The binder, an antibody Fv, covered a helix and the neighbouring loops of a response regulatory domain-containing protein from Alphaproteobacteria. This surface mixed exposed charges with small side chains and aromatic rings.

Target sequence: MNRRSPLADKRILVVEDEYFIARDLERMLRAADAIVVGPVATLEQGLTLAETQPIDAAVLDVNLAGERAFEIADRLSARDVPWTFLTGYDEWALPAAYRSASIVAKPFQADRIIRAIHALMPDKGRA

Starting Fv: VH: QVQLVQSGAEVKKPGASVKVSCKAFGYTFTSFLIHWVRQAPGQGLEWVGWINPNNGDTNYAQKFQGRVTMTRDTSISTAYMELSRLRSDDTAVYYCARSRYAPFFLTIWGQGTMVTVSS VL: DIQMTQSPSSVSASVGDRVTIACRASESVERYVNWYQQRPGKAPQLLIYAASNLHSGVPSRFSGSGSGTDFTLTINSLQPEDFATYYCQQINSSPLTFGGGTKLEIK

Modelled complex:
Amino acid sequence: MNRRSPLADKRILVVEDEYFIARDLERMLRAADAIVVGPVATLEQGLTLAETQPIDAAVLDVNLAGERAFEIADRLSARDVPWTFLTGYDEWALPAAYRSASIVAKPFQADRIIRAIHALMPDKGRA
Amino acid sequence: QVQLVQSGAEVKKPGASVKVSCKAFGYTFTSFLIHWVRQAPGQGLEWVGWINPNNGDTNYAQKFQGRVTMTRDTSISTAYMELSRLRSDDTAVYYCARSRYAPFFLTIWGQGTMVTVSS
Amino acid sequence: DIQMTQSPSSVSASVGDRVTIACRASESVERYVNWYQQRPGKAPQLLIYAASNLHSGVPSRFSGSGSGTDFTLTINSLQPEDFATYYCQQINSSPLTFGGGTKLEIK
């Protein structure tokens, strides 16, 4: 690993309604030199940021205060912004449209979430 | 600038194979699926399948299973679709298009490649 | 395979008209229907994703609605650039089937 973190200067949206998980995600991402967009706890706040902010990738809790994050995921995918779900659910519990989605199971370690996000965007848009 | 650039038109005889390429520019090739969609002259759109360039996984419409092979070369950011045992009703424009891994919103399309199958 | 039945197959309309295009799935696809516009000689372009969401840069005169099996695309106050062919596509299950298309023609 070189001196720069793999997420340096990347803008990462965090949508998570559990305070301590959101706080831990923010800490982990900042330690990887990412710019954190949010964290936000609700579907409405997440949709607003997903529509309006420059975002390189996102981490989405599937279940936000009794609502589902699928609409946020759709908005990000329509903007061609990569994202991963955070969930206690297996992939088979998701609607069929999300069967191929990236999933990180709770609980998770910092290196696992950072690698999952980096794998979504390994290069800075070079093709 | 994000774009998909496809290989040129092909004329083939029945029974032959064709391999169409789709080169990606301006984005991380392995972060998106590449779908293939065809359109016979004067007809509608027909989904052929997708490839995940990151791991090579594919999903084909059953109609094409056994005749289509999708591959990629990540070193040149290029996806390929090969269709074998061609017949005249395979005459179509073949498009590549990209989506996130889920849901399958086809946000960027290649320009299309005309494949003509005639004796 | 999920069949997507699109109607009408063609429609003639004038600039300024309102047009509604229907798409019916043979079984529920929840909200997972996209709409595409294809101008002659061009690749399709995404207009509407997940039944009702406008893709970035699509004018607000386009709208989509529906869930389950019945979906509509509405174009309010047609403009000259809207004369094209429109396709729905279900993305709920493989294969990702398209409707047969609706050709929107001037008068």

Binder residues are marked HC (heavy chain) or LC (light chain) and numbered sequentially along each chain, while unmarked residues belong to the target. All structures and outcomes came from computational prediction rather than measurement, so real binding may differ.

In the starting design, HC CDR3 lay across Asp74, Ser77 and Ala78 of the helix and reached Asp80 and Tyr98 in the loops. The light chain met Asp74, Arg75 and Tyr98, and HC CDR1 extended toward Pro122. Each variant was made from the best design so far, called the template.

## Variant 1

Mutating HC arginine 98 to aspartate and HC phenylalanine 104 to tyrosine gave far lower predicted affinity. Within CDR3, HC Arg98 had formed a salt bridge with Asp80, whereas HC Phe104 had only grazed Ser100. The variant could not be placed reliably on the target, so its contacts were unknown. Repulsion between the new aspartate and Asp80 was a plausible cause, although the mutations were not tested separately.

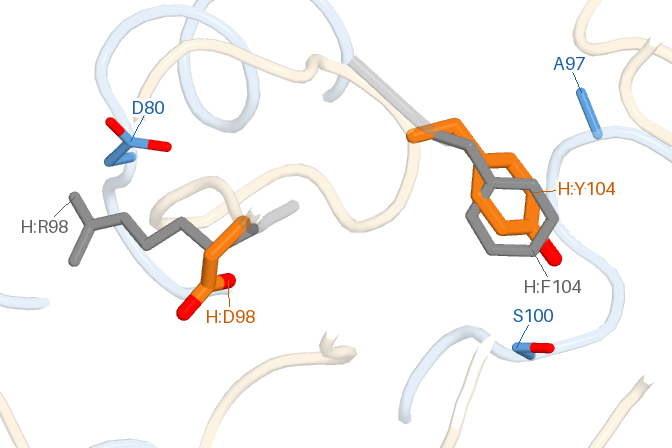
HC arginine 98 to aspartate and HC phenylalanine 104 to tyrosine are laid onto the template's pose, with old side chains gray, new ones orange and target Asp80, Ala97 and Ser100 blue. Each close-up shows one of several predicted models, with close polar atoms joined by dashes; some don't hold up in repeat predictions, and the text doesn't count them.

## Variant 2

With HC leucine 33 mutated to phenylalanine, predicted affinity was higher, and this variant became the template. The CDR1 leucine had made no consistent contact, but the larger ring rested against Ser100. HC Tyr101 also gained packing against Trp83 and Ser100 and a hydrogen bond to the Trp83 backbone. The phenylalanine may therefore have both filled a gap and helped to seat CDR3.

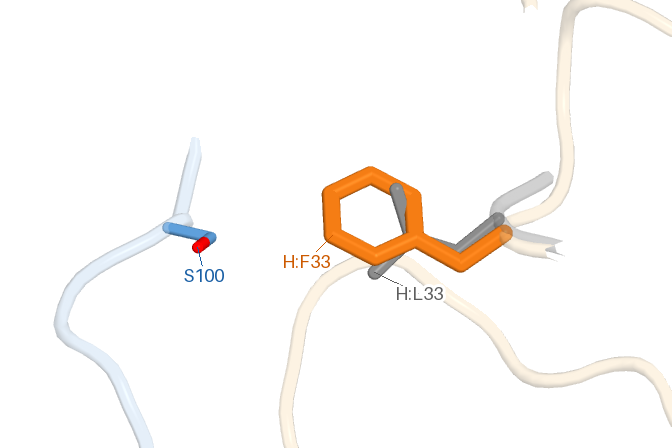
HC leucine 33 to phenylalanine is shown with target Ser100.

## Variant 3

HC serine 31 to valine, combined with HC proline 103 to glycine, lowered predicted affinity sharply. HC Ser31 had lightly touched Leu120 and Pro122, while HC Pro103 had sat against Asp74 and Tyr98. No dependable binding arrangement emerged for the variant. Glycine probably removed that packing and loosened CDR3, though the valine may also have contributed.

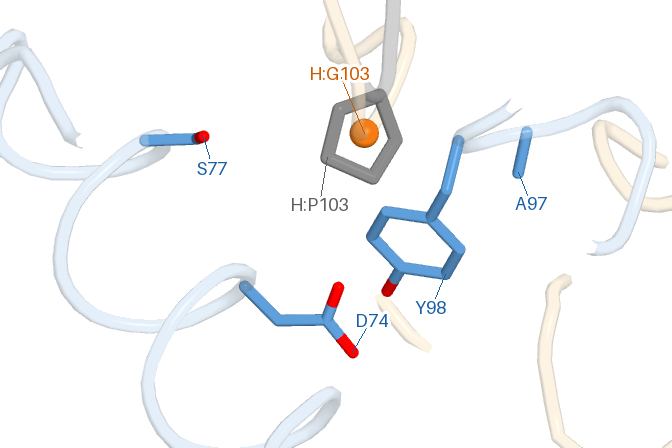
HC proline 103 to glycine is shown with target Asp74, Ser77, Ala97 and Tyr98.

## Variant 4

The mutations HC tyrosine 101 to proline and LC serine 94 to alanine produced higher predicted affinity, and both were carried forward. The tyrosine had contacted Trp83, Ser100, Ala101 and Leu120, whereas proline met only Ser100. LC position 94 had no lasting contact in either form. The contacts thus did not explain the gain. Proline may have stiffened CDR3 in a suitable shape, but this variant did not isolate its effect.

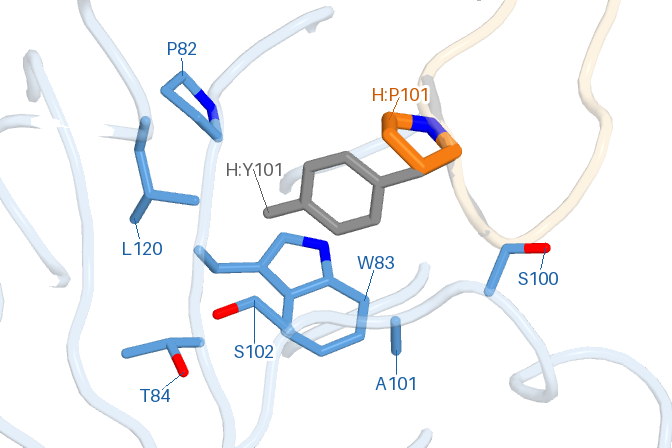
HC tyrosine 101 to proline appears among target residues including Trp83, Ser100, Ala101 and Leu120.

## Variant 5

After mutation of LC tyrosine 49 to asparagine and LC asparagine 53 to tyrosine, predicted affinity was lower. The framework residue LC Tyr49 had covered Asp74 and Ala78, but asparagine scarcely reached Ala78. In CDR2, LC Tyr53 replaced a faint contact with Arg75 by packing against Glu71 and Arg75 and hydrogen bonding to Glu71. LC Arg31 meanwhile lost its hydrogen bond to Tyr98. The new ring apparently did not compensate for these losses.

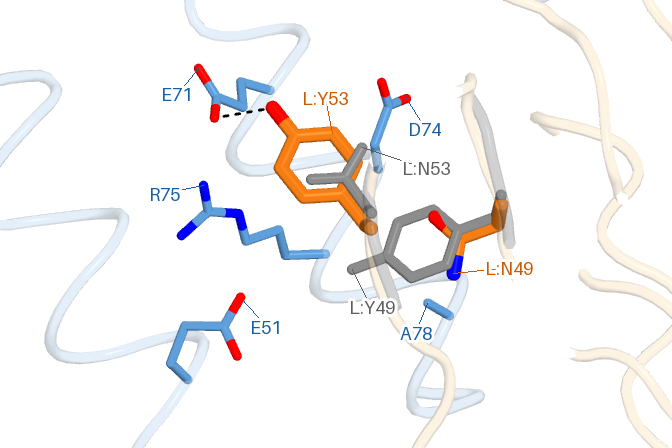
LC tyrosine 49 to asparagine and LC asparagine 53 to tyrosine are shown near target Glu71, Asp74, Arg75 and Ala78.

## Variant 6

HC proline 101 to glutamine, tested alone, left predicted affinity far lower. Glutamine exchanged the proline's contact with Ser100 for packing against Trp83 and a hydrogen bond to its backbone, and HC Arg100 gained a bond to the Asp80 backbone. However, HC Phe33 left Ser100, and HC Ala102 lost both its backbone hydrogen bond to Ser77 and its contact with Ala101. This suggested that proline helped to position its neighbours, which mattered more than reaching Trp83.

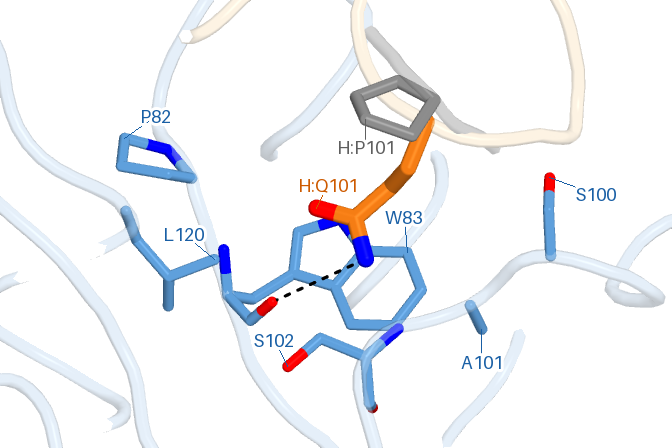
HC proline 101 to glutamine appears with target residues including Pro82, Trp83, Ser100 and Ala101.

## Variant 7

Changing HC glycine 26 to aspartate and HC tyrosine 27 to phenylalanine left predicted affinity essentially unchanged, and the template was retained. HC Gly26 had brushed Ala127, to which HC Tyr27 had made a hydrogen bond between backbones. Both replacements merely skimmed Arg126. Contact between this edge of CDR1 and the target's C terminus seemed to contribute little.

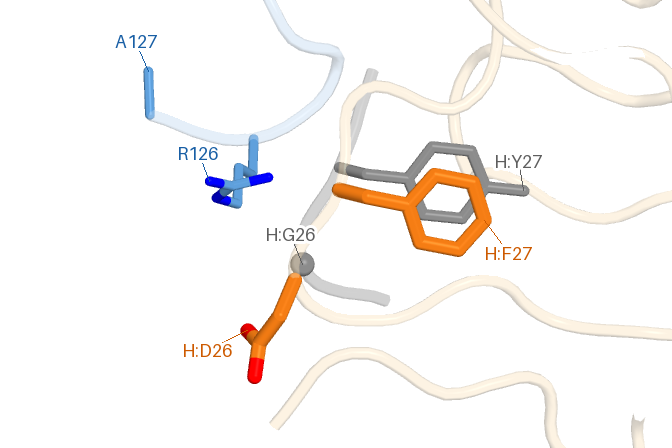
HC glycine 26 to aspartate and HC tyrosine 27 to phenylalanine are shown with target Arg126 and Ala127.

## Variant 8

Pairing HC tyrosine 27 to valine with HC proline 101 to tyrosine resulted in lower predicted affinity. Valine lost the backbone bond to Ala127, and the restored tyrosine made only marginal contact with Ser100. Asp80 gained a salt bridge from HC Arg100 but lost packing from HC Phe32 and a hydrogen bond from HC Thr107. Because HC position 27 had tolerated a change before, removal of the proline was the likelier cause.

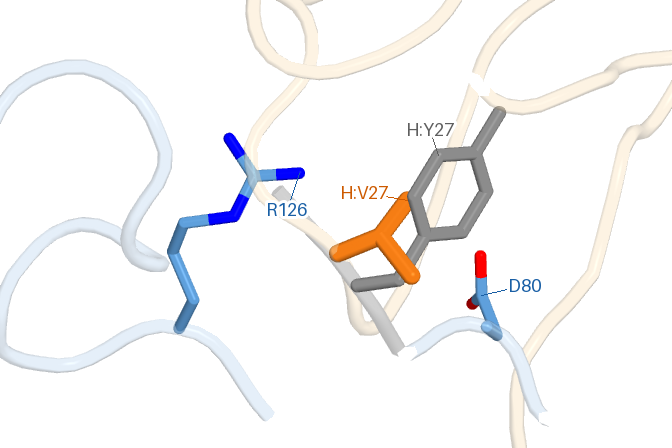
HC tyrosine 27 to valine is shown with target Asp80 and Arg126.

## Variant 9

When HC arginine 100 was mutated to threonine and LC tyrosine 49 to valine, predicted affinity was much lower. Threonine kept the arginine's contact with Ser77 but not with Asp80 or Pro82, and valine kept Ala78 but not Asp74. Asp80 also lost its packing with HC Phe32 and its bond to HC Thr107, and HC Pro101 left Ser100. New contacts of HC Pro103 with Ala97 and LC Ala50 with Asp74 seemingly could not offset the shorter reach of the two side chains.

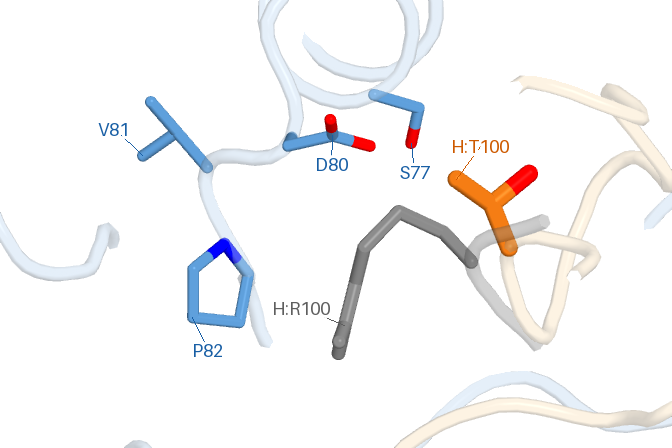
HC arginine 100 to threonine appears beside target Ser77, Asp80, Val81 and Pro82.

## Variant 10

HC tyrosine 27 to asparagine together with HC arginine 98 to histidine gave about the same predicted affinity, and neither was kept. The bond to Ala127 again disappeared. Histidine replaced the salt bridge to Asp80 with a hydrogen bond, while HC Arg100 formed its own bridge to that residue and HC Thr107 lost its bond there. Asp80 therefore appeared to accept a positive partner from either CDR3 position.

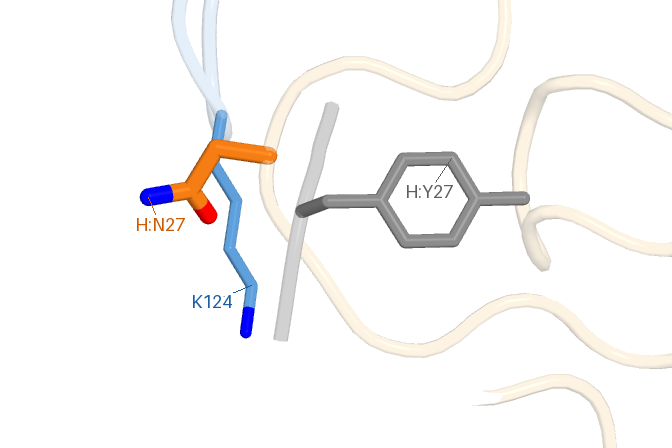
HC tyrosine 27 to asparagine is shown with target Lys124.

## Variant 11

Reverting HC phenylalanine 33 to leucine and HC proline 101 to tyrosine lowered predicted affinity. Both template residues had rested on Ser100, which the leucine no longer engaged and the tyrosine hardly touched. The result was consistent with a benefit from close packing at this serine, although it did not apportion the loss.

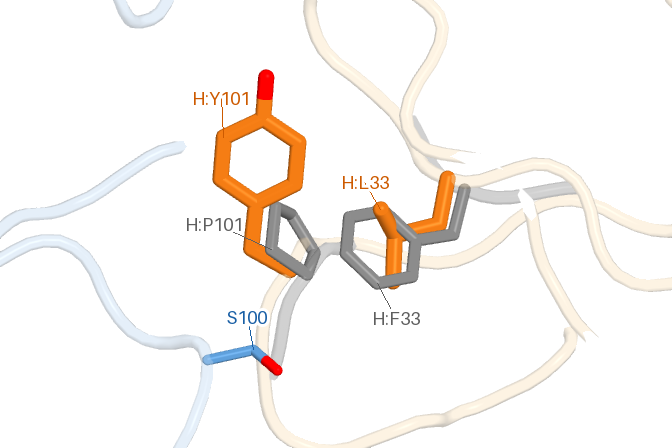
HC phenylalanine 33 to leucine and HC proline 101 to tyrosine are shown with target Ser100.

## Variant 12

For HC phenylalanine 32 to tyrosine with HC phenylalanine 33 to leucine, predicted affinity was far lower. HC Tyr32 preserved the packing against Asp80 and added a hydrogen bond to its backbone, while HC Leu33 again failed to engage Ser100. Variant 2 implicated the leucine, but that lost contact alone did not clearly account for so large a drop.

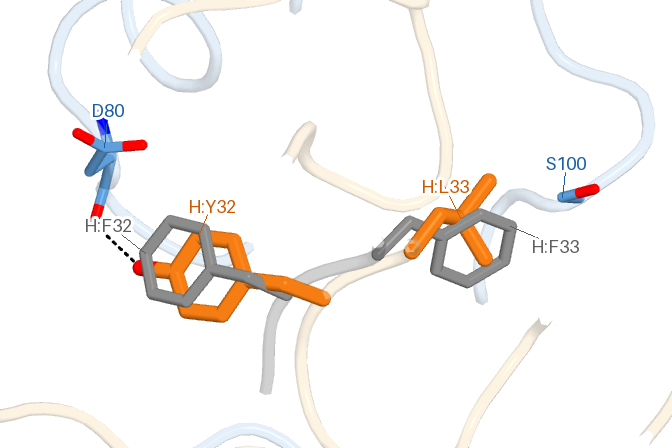
HC phenylalanine 32 to tyrosine and HC phenylalanine 33 to leucine appear with target Asp80 and Ser100.

## Variant 13

HC phenylalanine 32 to tyrosine, now paired with LC histidine 55 to tyrosine, yielded higher predicted affinity, and both entered the template. HC Tyr32 still lay against Asp80 and now hydrogen bonded to it, a role suited to the added hydroxyl. LC position 55 only grazed Ala78 before and after. HC Pro103 gained packing with Asp74, whereas HC Pro101 lost Ser100, and Asp80 lost HC Arg100 packing and the HC Thr107 bond. The new hydrogen bond may have helped, but neither mutation could be credited alone.

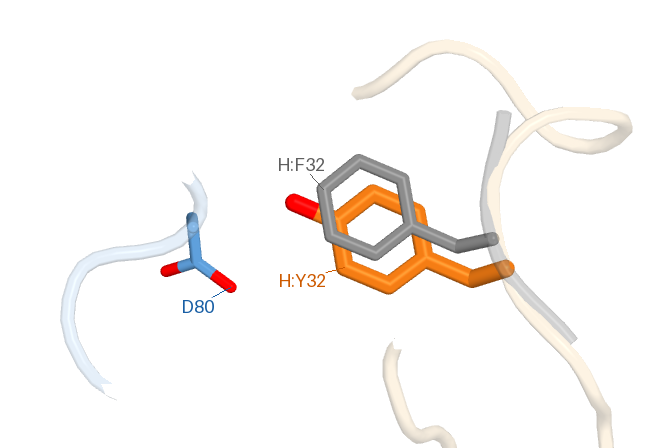
HC phenylalanine 32 to tyrosine is shown with target Asp80.

## Variant 14

Mutation of LC arginine 31 to glutamate made no appreciable difference to predicted affinity and was not adopted. This CDR1 arginine had formed a salt bridge with Asp74, lain against Glu71, and hydrogen bonded to Tyr98 and the Phe70 backbone. Glutamate made no persistent contact. The contacts did not explain why the charge reversal was tolerated.

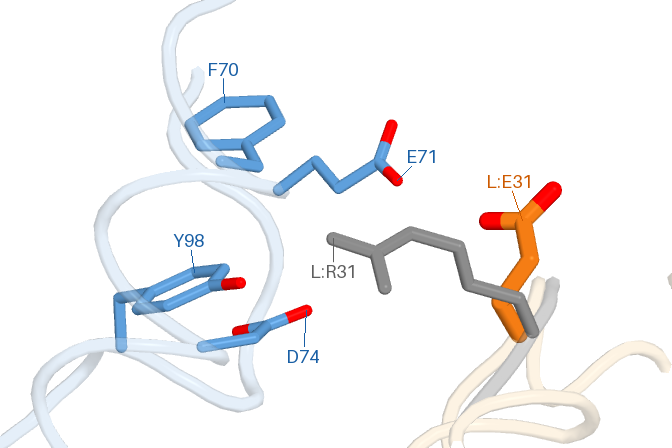
LC arginine 31 to glutamate appears with target Phe70, Glu71, Asp74 and Tyr98.

## Final design and target preferences

Variant 13 was the best design overall, with a confidently modelled interface and far higher predicted affinity than the start. It carried HC phenylalanine 32 to tyrosine, HC leucine 33 to phenylalanine, HC tyrosine 101 to proline, LC histidine 55 to tyrosine and LC serine 94 to alanine.

Final Fv: VH: QVQLVQSGAEVKKPGASVKVSCKAFGYTFTSYFIHWVRQAPGQGLEWVGWINPNNGDTNYAQKFQGRVTMTRDTSISTAYMELSRLRSDDTAVYYCARSRPAPFFLTIWGQGTMVTVSS VL: DIQMTQSPSSVSASVGDRVTIACRASESVERYVNWYQQRPGKAPQLLIYAASNLYSGVPSRFSGSGSGTDFTLTINSLQPEDFATYYCQQINSAPLTFGGGTKLEIK

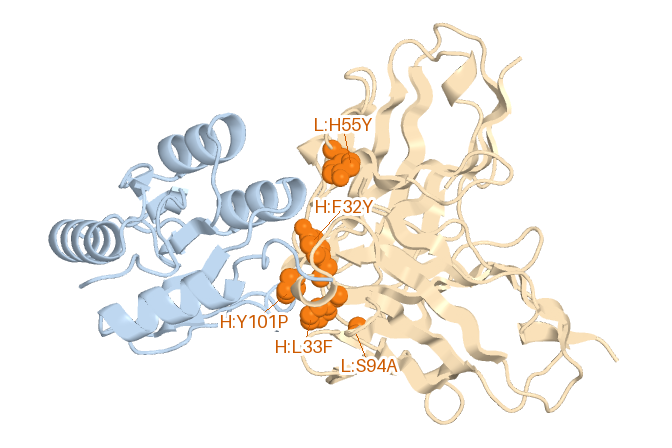
The final complex is shown with the target pale blue, the binder pale orange and side chains that differ from the start as orange spheres.

The predictions most clearly favored phenylalanine at HC 33, against Ser100, and a rigid proline at HC 101, both supported by single mutations. Around Asp80 they favored an aromatic ring at HC 32, possibly best as tyrosine, a hydrogen bond donor at HC 98, and a salt bridge from arginine at HC 98 or HC 100. Along the helix, paired mutations suggested keeping the long HC Arg100, the compact HC Pro103 and the broad ring of LC Tyr49. HC Ala102, HC Phe105 and LC Tyr32 completed the packing over the helix and Tyr98 but were never varied, while HC 26, HC 27 and LC 31 tolerated some substitution.

The predictions disfavored glutamine at HC 101, leucine at HC 33, and combinations that put an acid opposite Asp80, glycine at HC 103 or shorter side chains over the helix. Overall, they appeared to reward a well-seated HC CDR3 more than additional polar contacts.